The site posed a mixed chemical problem: a binder had to cover aromatic and aliphatic side chains spread over helices and loops, while accommodating the charged groups and exposed backbone between them. The target was a Planctomycetaceae protein annotated "Signal peptide prediction", or possibly one domain of it. All structures and binding outcomes here were computed, not measured.

Target sequence: MIIQILKWIWVSPWSLVGLVIGLISCSTGGSGRRVDHTLEFQGGLACWLLERTPIGAIAITVGHVILARNQAALDFTRNHERVHVKQYEKWGPLFVPAYFLLSGIVWMRGGKAYRDNPFEVEAFAIDDPHNHRPIV

Starting minibinder, 66 residues: QGFFEDMQEEMMEPMLPYLEYLRELAKQRGFKGYEKIEKLVELAKKSHPPEASKYFYQVAKLVEAN

The predicted pose of the binder on its target:
């Protein structure tokens, strides 16, 4: 318990921002769930914010919190986004700056800003979206 | 193309498996409007990000209505 509290503190403000958005999502038509040391939220405010992103994301990781447009998006992306949670735990508050710096460097070198970002390469290597199937 | 436009196009590729996931989900659960979902998925596959995002949104809304 103490170690996980320290991880949450280390990754804050991101984990706190994720929690606030998730709690508001529950008050605005969404739902939330705890899975081990992560929180998962879908719908409500989370859906509204994701709809307004310029990149059209269906889910995002904010520290220890996974936010998704709907339950199907959450189920589809869960394992991918959990890789990002572990990356947040390693990099702490610097994960977000490092992510965009690496994407910018890759893009300037002629690579693919998203698919060749080392953080995304790791996530896709662990969770290949082409293997997903709905659970009835 | 700028940085953000390139990222949008890149993020479309992993969205295609997601659309197939939604199509299969709609079929398995007998969603009302399955024909429209099917048509929108095919349109999204043939579109570029500004237009494809509209189709993704419409599919998502139909799935959420069920």
């Amino acid at each position: 318990m103490i170690i996980q509290i320290l991880k949450w503190i280390w990754v804050s403000p991101w984990s706190l921002v994720g929690l606030v958005i998730g709690l508001i999502s529950c008050s605005t038509g969404g739902s939330g769930r705890r899975v081990d040391h992560t929180l998962e939220f879908q719908g409500g405010l989370a859906c509204w914010l994701l709809e307004r992103t310029p990149i059209g994301a269906i889910a995002i990781t904010v520290g220890h919190v996974i936010l998704a447009r709907n339950q199907a998006a959450l189920d589809f992306t869960r394992n991918h986004e959990r890789v990002h949670v572990k990356q947040y735990e390693k990099w702490g508050p610097l994960f977000v700056p490092a992510y965009f710096l690496l994407s910018g460097i890759v893009w300037m070198r002629g690579g693919k800003a998203y698919r060749d970002n080392p953080f995304e390469v790791e996530a896709f290597a662990i969770d290949d979206p082409h293997n997903h199937r709905p659970i009835v | 193309q700028g940085f953000f436009e390139d990222m949008q196009e890149e993020m479309m590729e992993p969205m295609l498996p997601y659309l197939e996931y939604l199509r299969e989900l709609a079929k398995q659960r007998g969603f009302k409007g399955y024909e429209k979902i099917e048509k929108l998925v095919e349109l999204a596959k043939k579109s570029h990000p500004p237009e494809a995002s509209k189709y993704f949104y419409q599919v998502a809304k139909l799935v959420e209505a069920n």

The binder's first helix made most of the starting interface, running from target W107 past Y114 and F76 to the loop around P134. Each design was made from the running best, initially this starting sequence.

Re: Y18A on this binder, the prediction was looser binding. The tyrosine had rested against target I58, A73 and F76 and hydrogen-bonded to N70. Alanine lacks both ring and hydroxyl, which may explain the loss, though the new complex could not be modelled reliably. The swap was dropped.

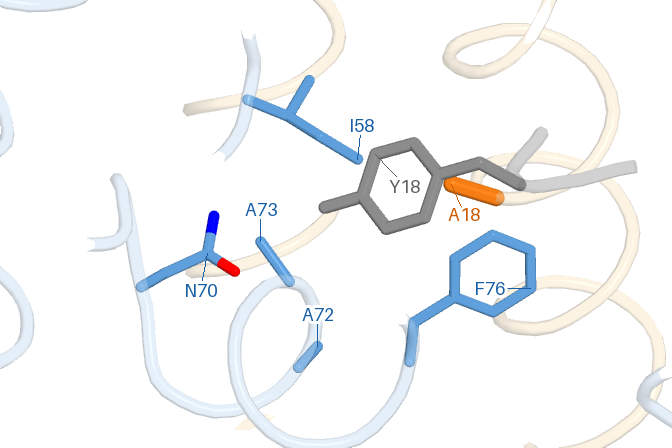
Y18A, with the old side chain gray, the new one orange, and target I58, N70, A72, A73 and F76 blue. Dashes in these pictures mark polar contacts in a single prediction; the text counts only contacts that most of the models share.

For predicted binding to the target, D6T was inconsequential. Binder D6 had lain against target W107 and hydrogen-bonded to it. Threonine can also accept a hydrogen bond, but its placement was too uncertain to show one. D6 stayed.

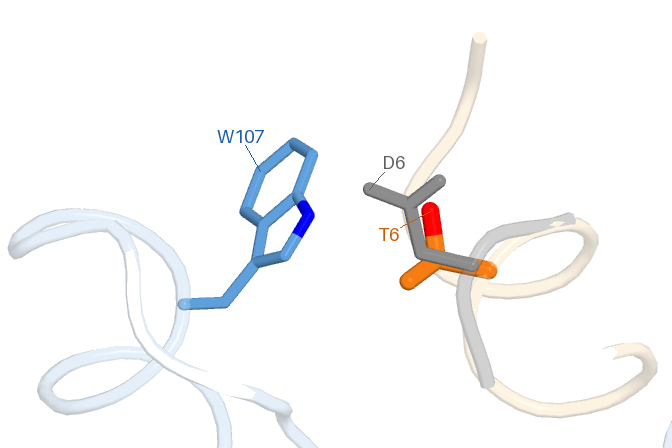
D6T beside target W107.

Against the target, the P17A form was predicted to perform better than the running best. Alanine kept the proline's contacts with target P129 and H130, while binder F4 gained target P54 and binder P14 lost target F124. Restoring a backbone NH may have regularized the helix. P17A was carried forward.

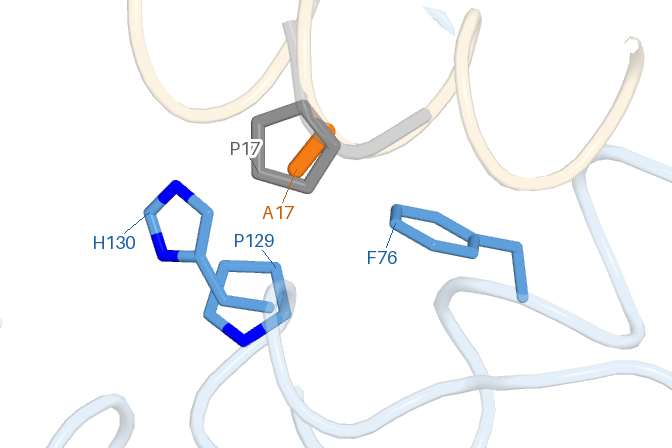
P17A with target F76, P129 and H130.

With F3I and F4T together, modelled binding was much looser. Binder F3 had covered target S103, W107 and A113, and binder F4 had met target P54. No dependable arrangement emerged for the new design. Smaller, beta-branched side chains plausibly cost both packing and helix stability, and neither swap was kept.

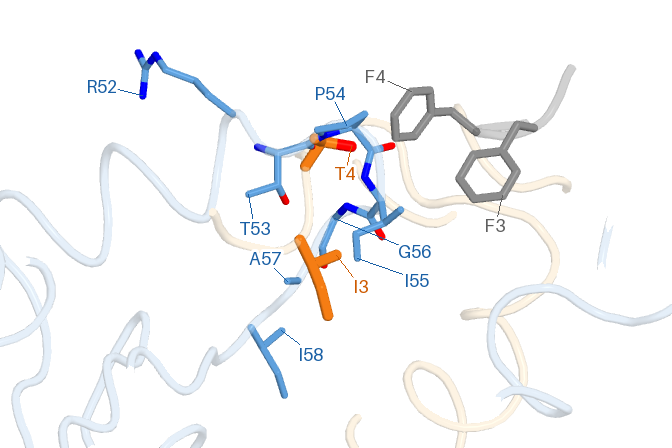
F3I and F4T laid onto the earlier design's pose, beside target R52 through I58.

For binding, the pair Y18F and Q28F was predicted to be very harmful. Binder Y18 had hydrogen-bonded to target N70 and the A73 backbone, which phenylalanine cannot do, and binder Q28 had leaned on target P134 and V136. The missing hydroxyl or the added bulk might have been responsible, but the model gave no trustworthy structure. Both swaps were discarded.

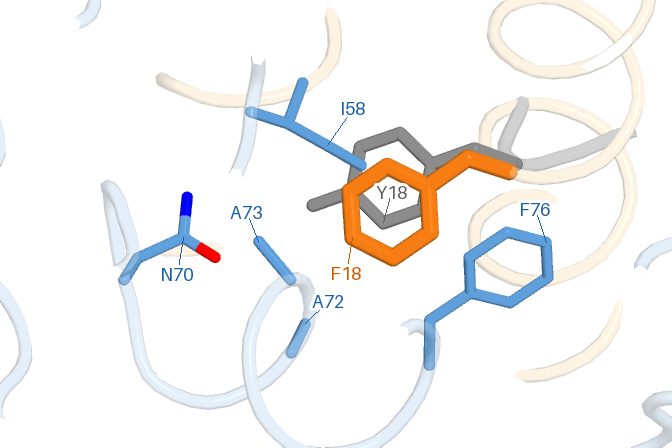
Y18F overlaid on the earlier design's pose, with target I58, N70, A72, A73 and F76.

The form carrying Y18A and S53G outperformed the running best in the prediction, and replaced it. Of the tyrosine's partners, A18 retained only target F76. G53, in the binder's third helix, grazed target R69, where serine had made no lasting contact. Binder F3 gained target F100 and binder M11 gained target G56 and A57, while binder A17 left target P129 and binder E64 left target N70. Since Y18A alone had hurt the starting design, its effect probably depended on S53G, the earlier P17A, or both.

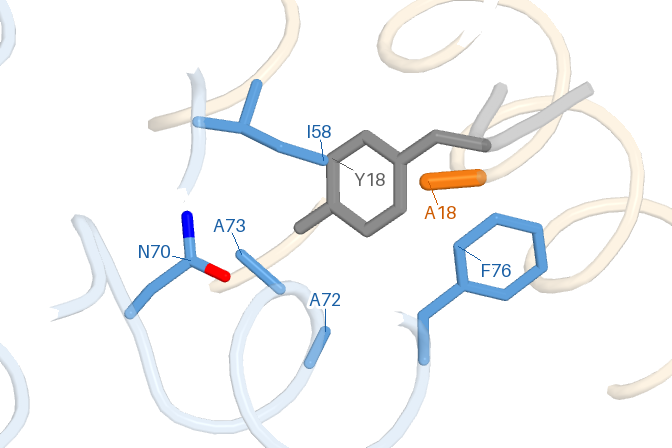
Y18A among target I58, N70, A72, A73 and F76.

Re: Q28S, the design was expected to bind much like the running best. Glutamine had only brushed target P134 in that model, and serine met V136 instead. This looked like an even trade at the edge of the site, and Q28 remained.

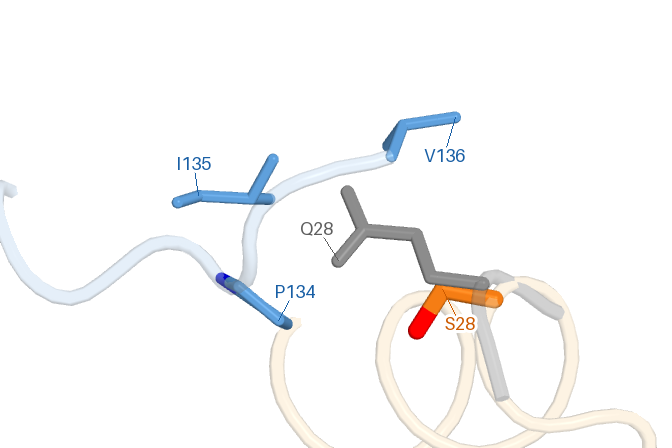
Q28S near target P134, I135 and V136.

For predicted binding, P14D was highly beneficial. Proline had scarcely reached target I58 and F76. Aspartate formed a salt bridge with target R115, hydrogen-bonded to Y114 and H130, and packed against Y114. A carboxylate appeared well matched to this cluster of donors, and removing another proline may also have helped the helix. Although binder Q8 lost its packing with target P54, and binder M11 with target G56, this became the running best.

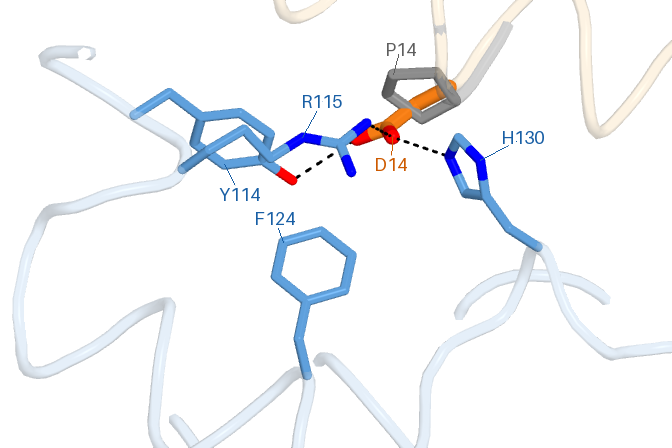
P14D with target Y114, R115, F124 and H130.

Against the target, the L25E form was computed to perform far worse. Leucine had sat on target P134, whereas glutamate found no stable partner. Binder M7 also lost target I55, and binder Q28 lost target V136. A charged group was presumably a poor cover for the nonpolar proline ring, and L25 was retained.

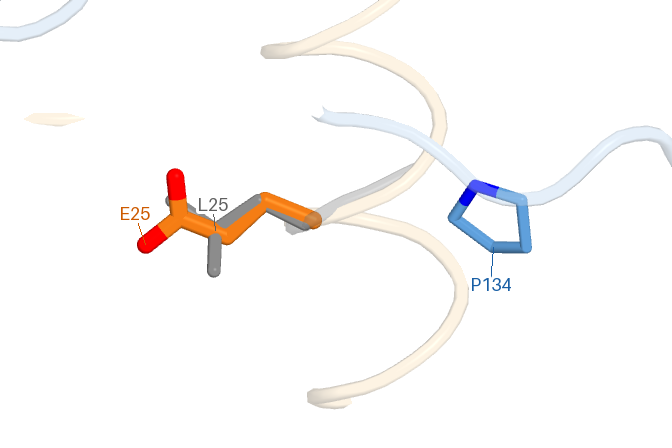
L25E beside target P134.

With N66Q, the binder was predicted to hold the target about as tightly as before. Neither amide made a persistent contact from the binder's C-terminus, so the extra methylene apparently had little to act on. The swap was not adopted.

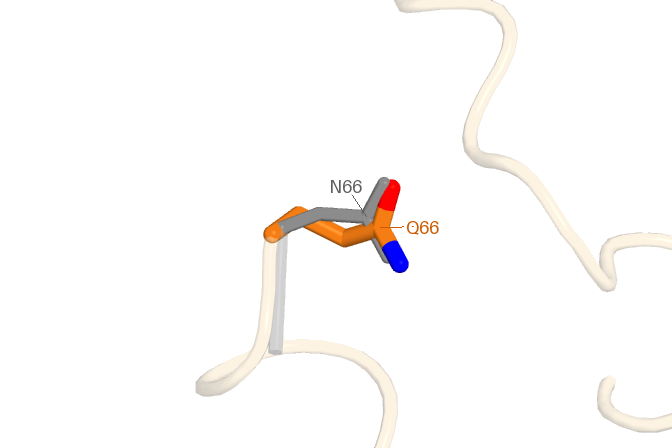
N66Q, with no target residue close enough to draw.

For modelled binding, D14G with L25A was very harmful. The swaps removed the carboxylate serving target Y114, R115 and H130 and shortened the side chain on target P134. Glycine may also have loosened the helix. The binder could not be placed with confidence, the two effects could not be separated, and the running best stood.

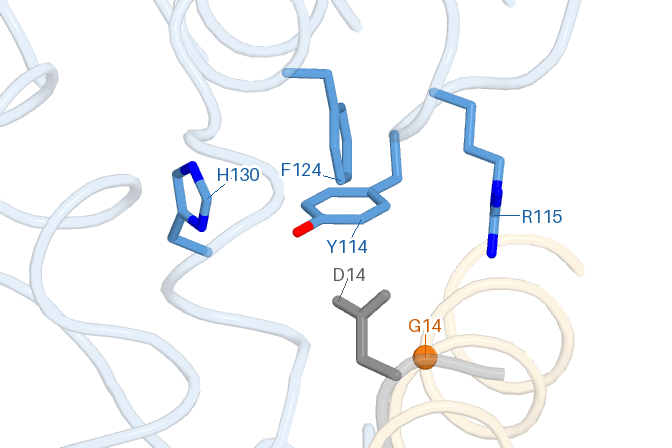
D14G with target Y114, R115, F124 and H130.

The K39R form performed on a par with the running best in the computation. This position in the binder's second helix had no steady hold on the target with either residue, and the charge was unchanged. K39 stayed.

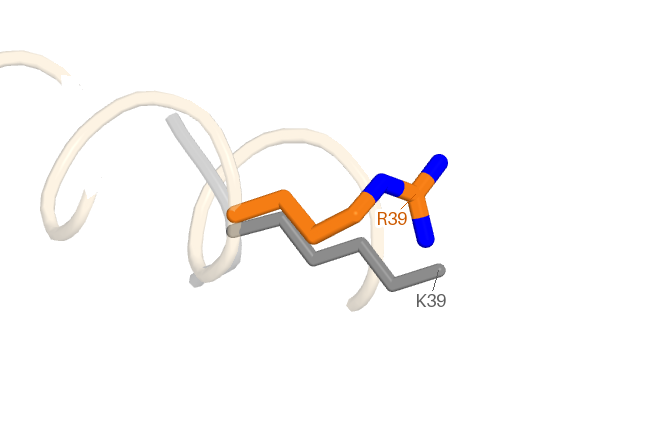
K39R, with no target residue within drawing range.

Re: D6F with M15Q, much looser binding was predicted. Binder D6 had hydrogen-bonded to target W107, and binder M15 had covered target I58. The pair put a nonpolar ring at a polar contact and a polar amide at a nonpolar one. Either mismatch could have mattered, but the resulting geometry was uncertain. Both were dropped.

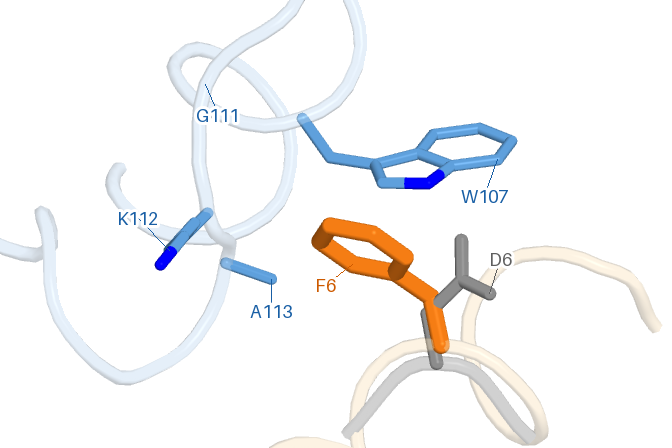
D6F near target W107, G111, K112 and A113.

For binding, G2S with A18N was computed to be very harmful. Binder position 2 skimmed target W107 before and after. N18 kept target F76 and added a hydrogen bond to R133, binder D14 and A17 gained target P129, and binder Y21 gained target I135. However, binder F4 lost target P54 and I55, and binder M7 also lost that isoleucine. Packing near the start of the helix may have outweighed the gains, and the pair was rejected.

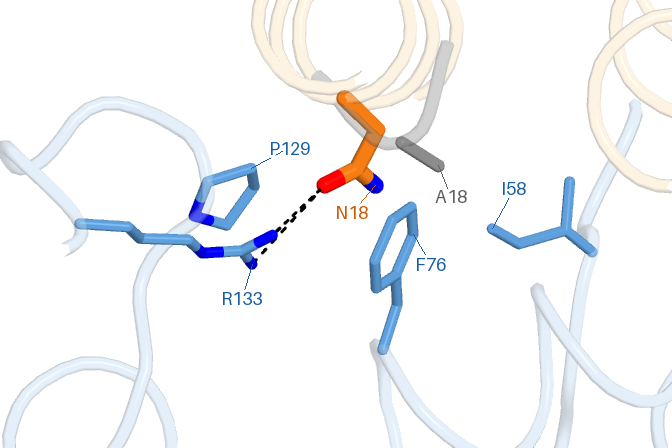
A18N with target I58, F76, P129 and R133.

Against the target, the E10P and M11E form was predicted to fare far worse. Binder E10 had hydrogen-bonded to the backbone of target A113, Y114 and R115, whereas proline merely touched Y114. Binder M11 had packed against target I55, A57 and Y114, and its replacement turned to G56 and a salt bridge with R69. Binder D6 also shifted off target W107, and binder D14 lost its hydrogen bond to target Y114. The new ion pair apparently could not repay these losses and a proline within the helix. Neither swap was kept.

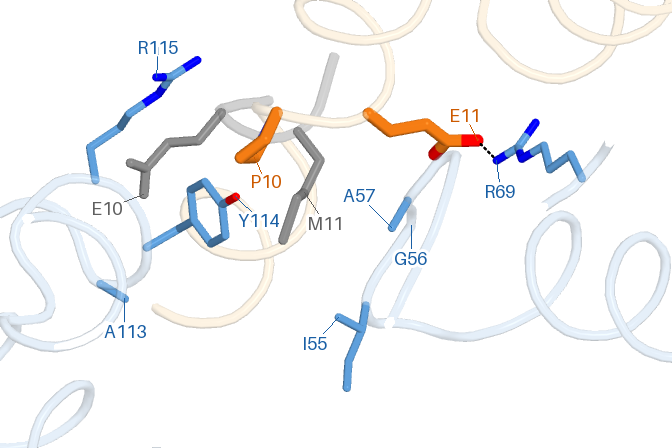
M11E and E10P with target I55, G56, A57, R69, A113, Y114 and R115.

With F4W and E24Y, expected binding was much looser. Binder W4 kept the phenylalanine's partners, target P54 and I55, and added F100, while binder Y24 lay on target P134 as glutamate had. Binder M11 gained target G56, and binder Q28 lost target V136. These contacts did not explain so large a decline. The running best was unchanged.

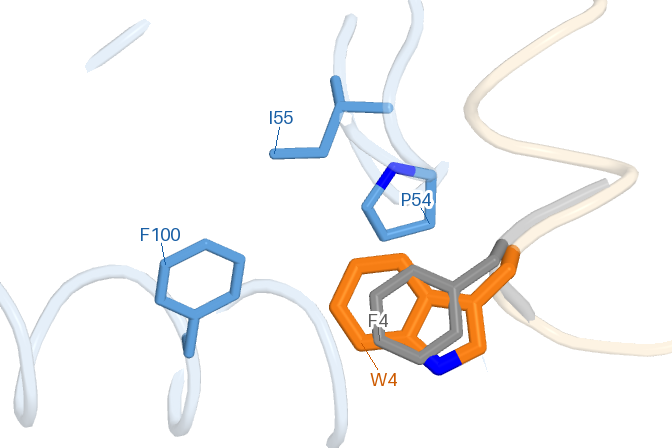
F4W beside target P54, I55 and F100.

For predicted binding, F3Y with E13D was very harmful. Tyrosine preserved the contacts with target S103, W107 and A113, but the shorter aspartate hardly reached target R115, losing the salt bridge. Binder F4 also left target P54 and I55, and binder M7 left target Y114. Lost reach was a plausible cause, though the added hydroxyl could have contributed. Both swaps were set aside.

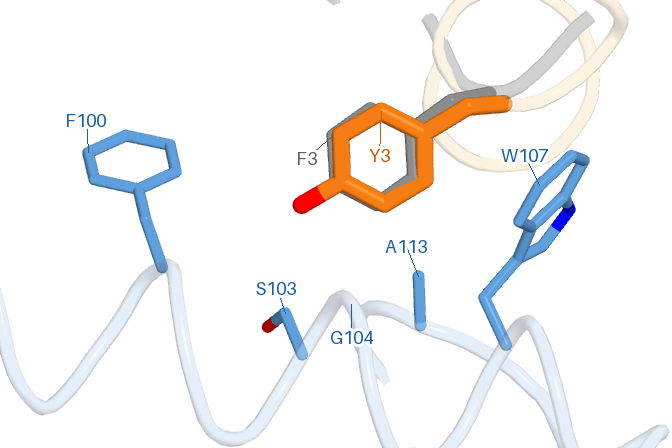
F3Y among target F100, S103, G104, W107 and A113.

Against the target, the G2S and Q28L form was modelled to perform better than the running best. Serine, like glycine, only grazed target W107. Leucine covered target P134 as well as V136, which glutamine had already reached. Extra nonpolar packing was a likely explanation, although neither swap was tested alone. Both were carried forward.

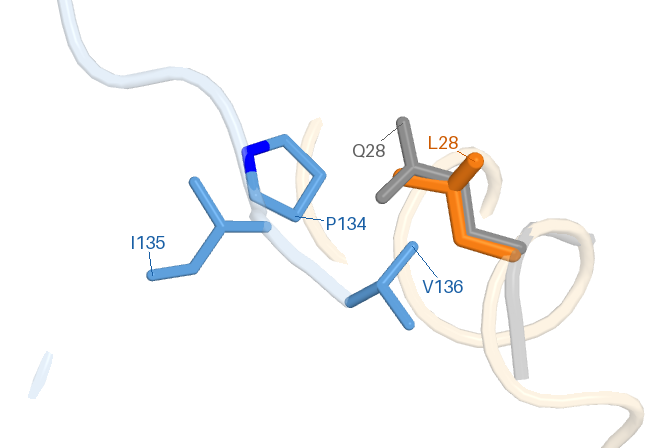
Q28L with target P134, I135 and V136.

That design was the best overall, with predicted binding far better than at the start and a confidently modelled interface. It carried G2S, P14D, P17A, Y18A, Q28L and S53G.

Final sequence: QSFFEDMQEEMMEDMLAALEYLRELAKLRGFKGYEKIEKLVELAKKSHPPEAGKYFYQVAKLVEAN

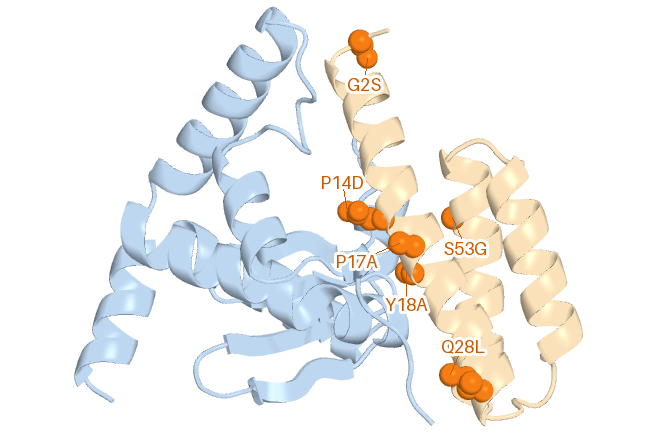
The whole final complex, with the target pale blue, the binder pale orange and side chains that differ from the start as orange spheres.

The predictions favored a long helix with an acidic middle and nonpolar packing toward both ends. The clearest gain was aspartate at binder position 14, facing target Y114, R115 and H130. Beside it, binder E10 held the target's loop backbone and binder E13 reached target R115. Near the start of the helix, binder F3, F4, M7, M11 and M15 covered the target's W107, Y114 and P54 to I58 surfaces, although support for them came only from contacts or paired swaps. At the far end, binder Y21, L25 and L28 gathered around target P134. Alanine was favored over proline at binder position 17, while alanine at 18 was favored only in company with A17 and G53.

The predictions argued against a negative charge at binder position 25 and against prolines in this helix. They also disfavored paired swaps that altered its N-terminal phenylalanines, shortened or removed its central acids, or made M11 or M15 polar. Conservative swaps away from the interface made little difference, and a new hydrogen bond or salt bridge did not improve predicted binding in designs that also gave up packing on target I55.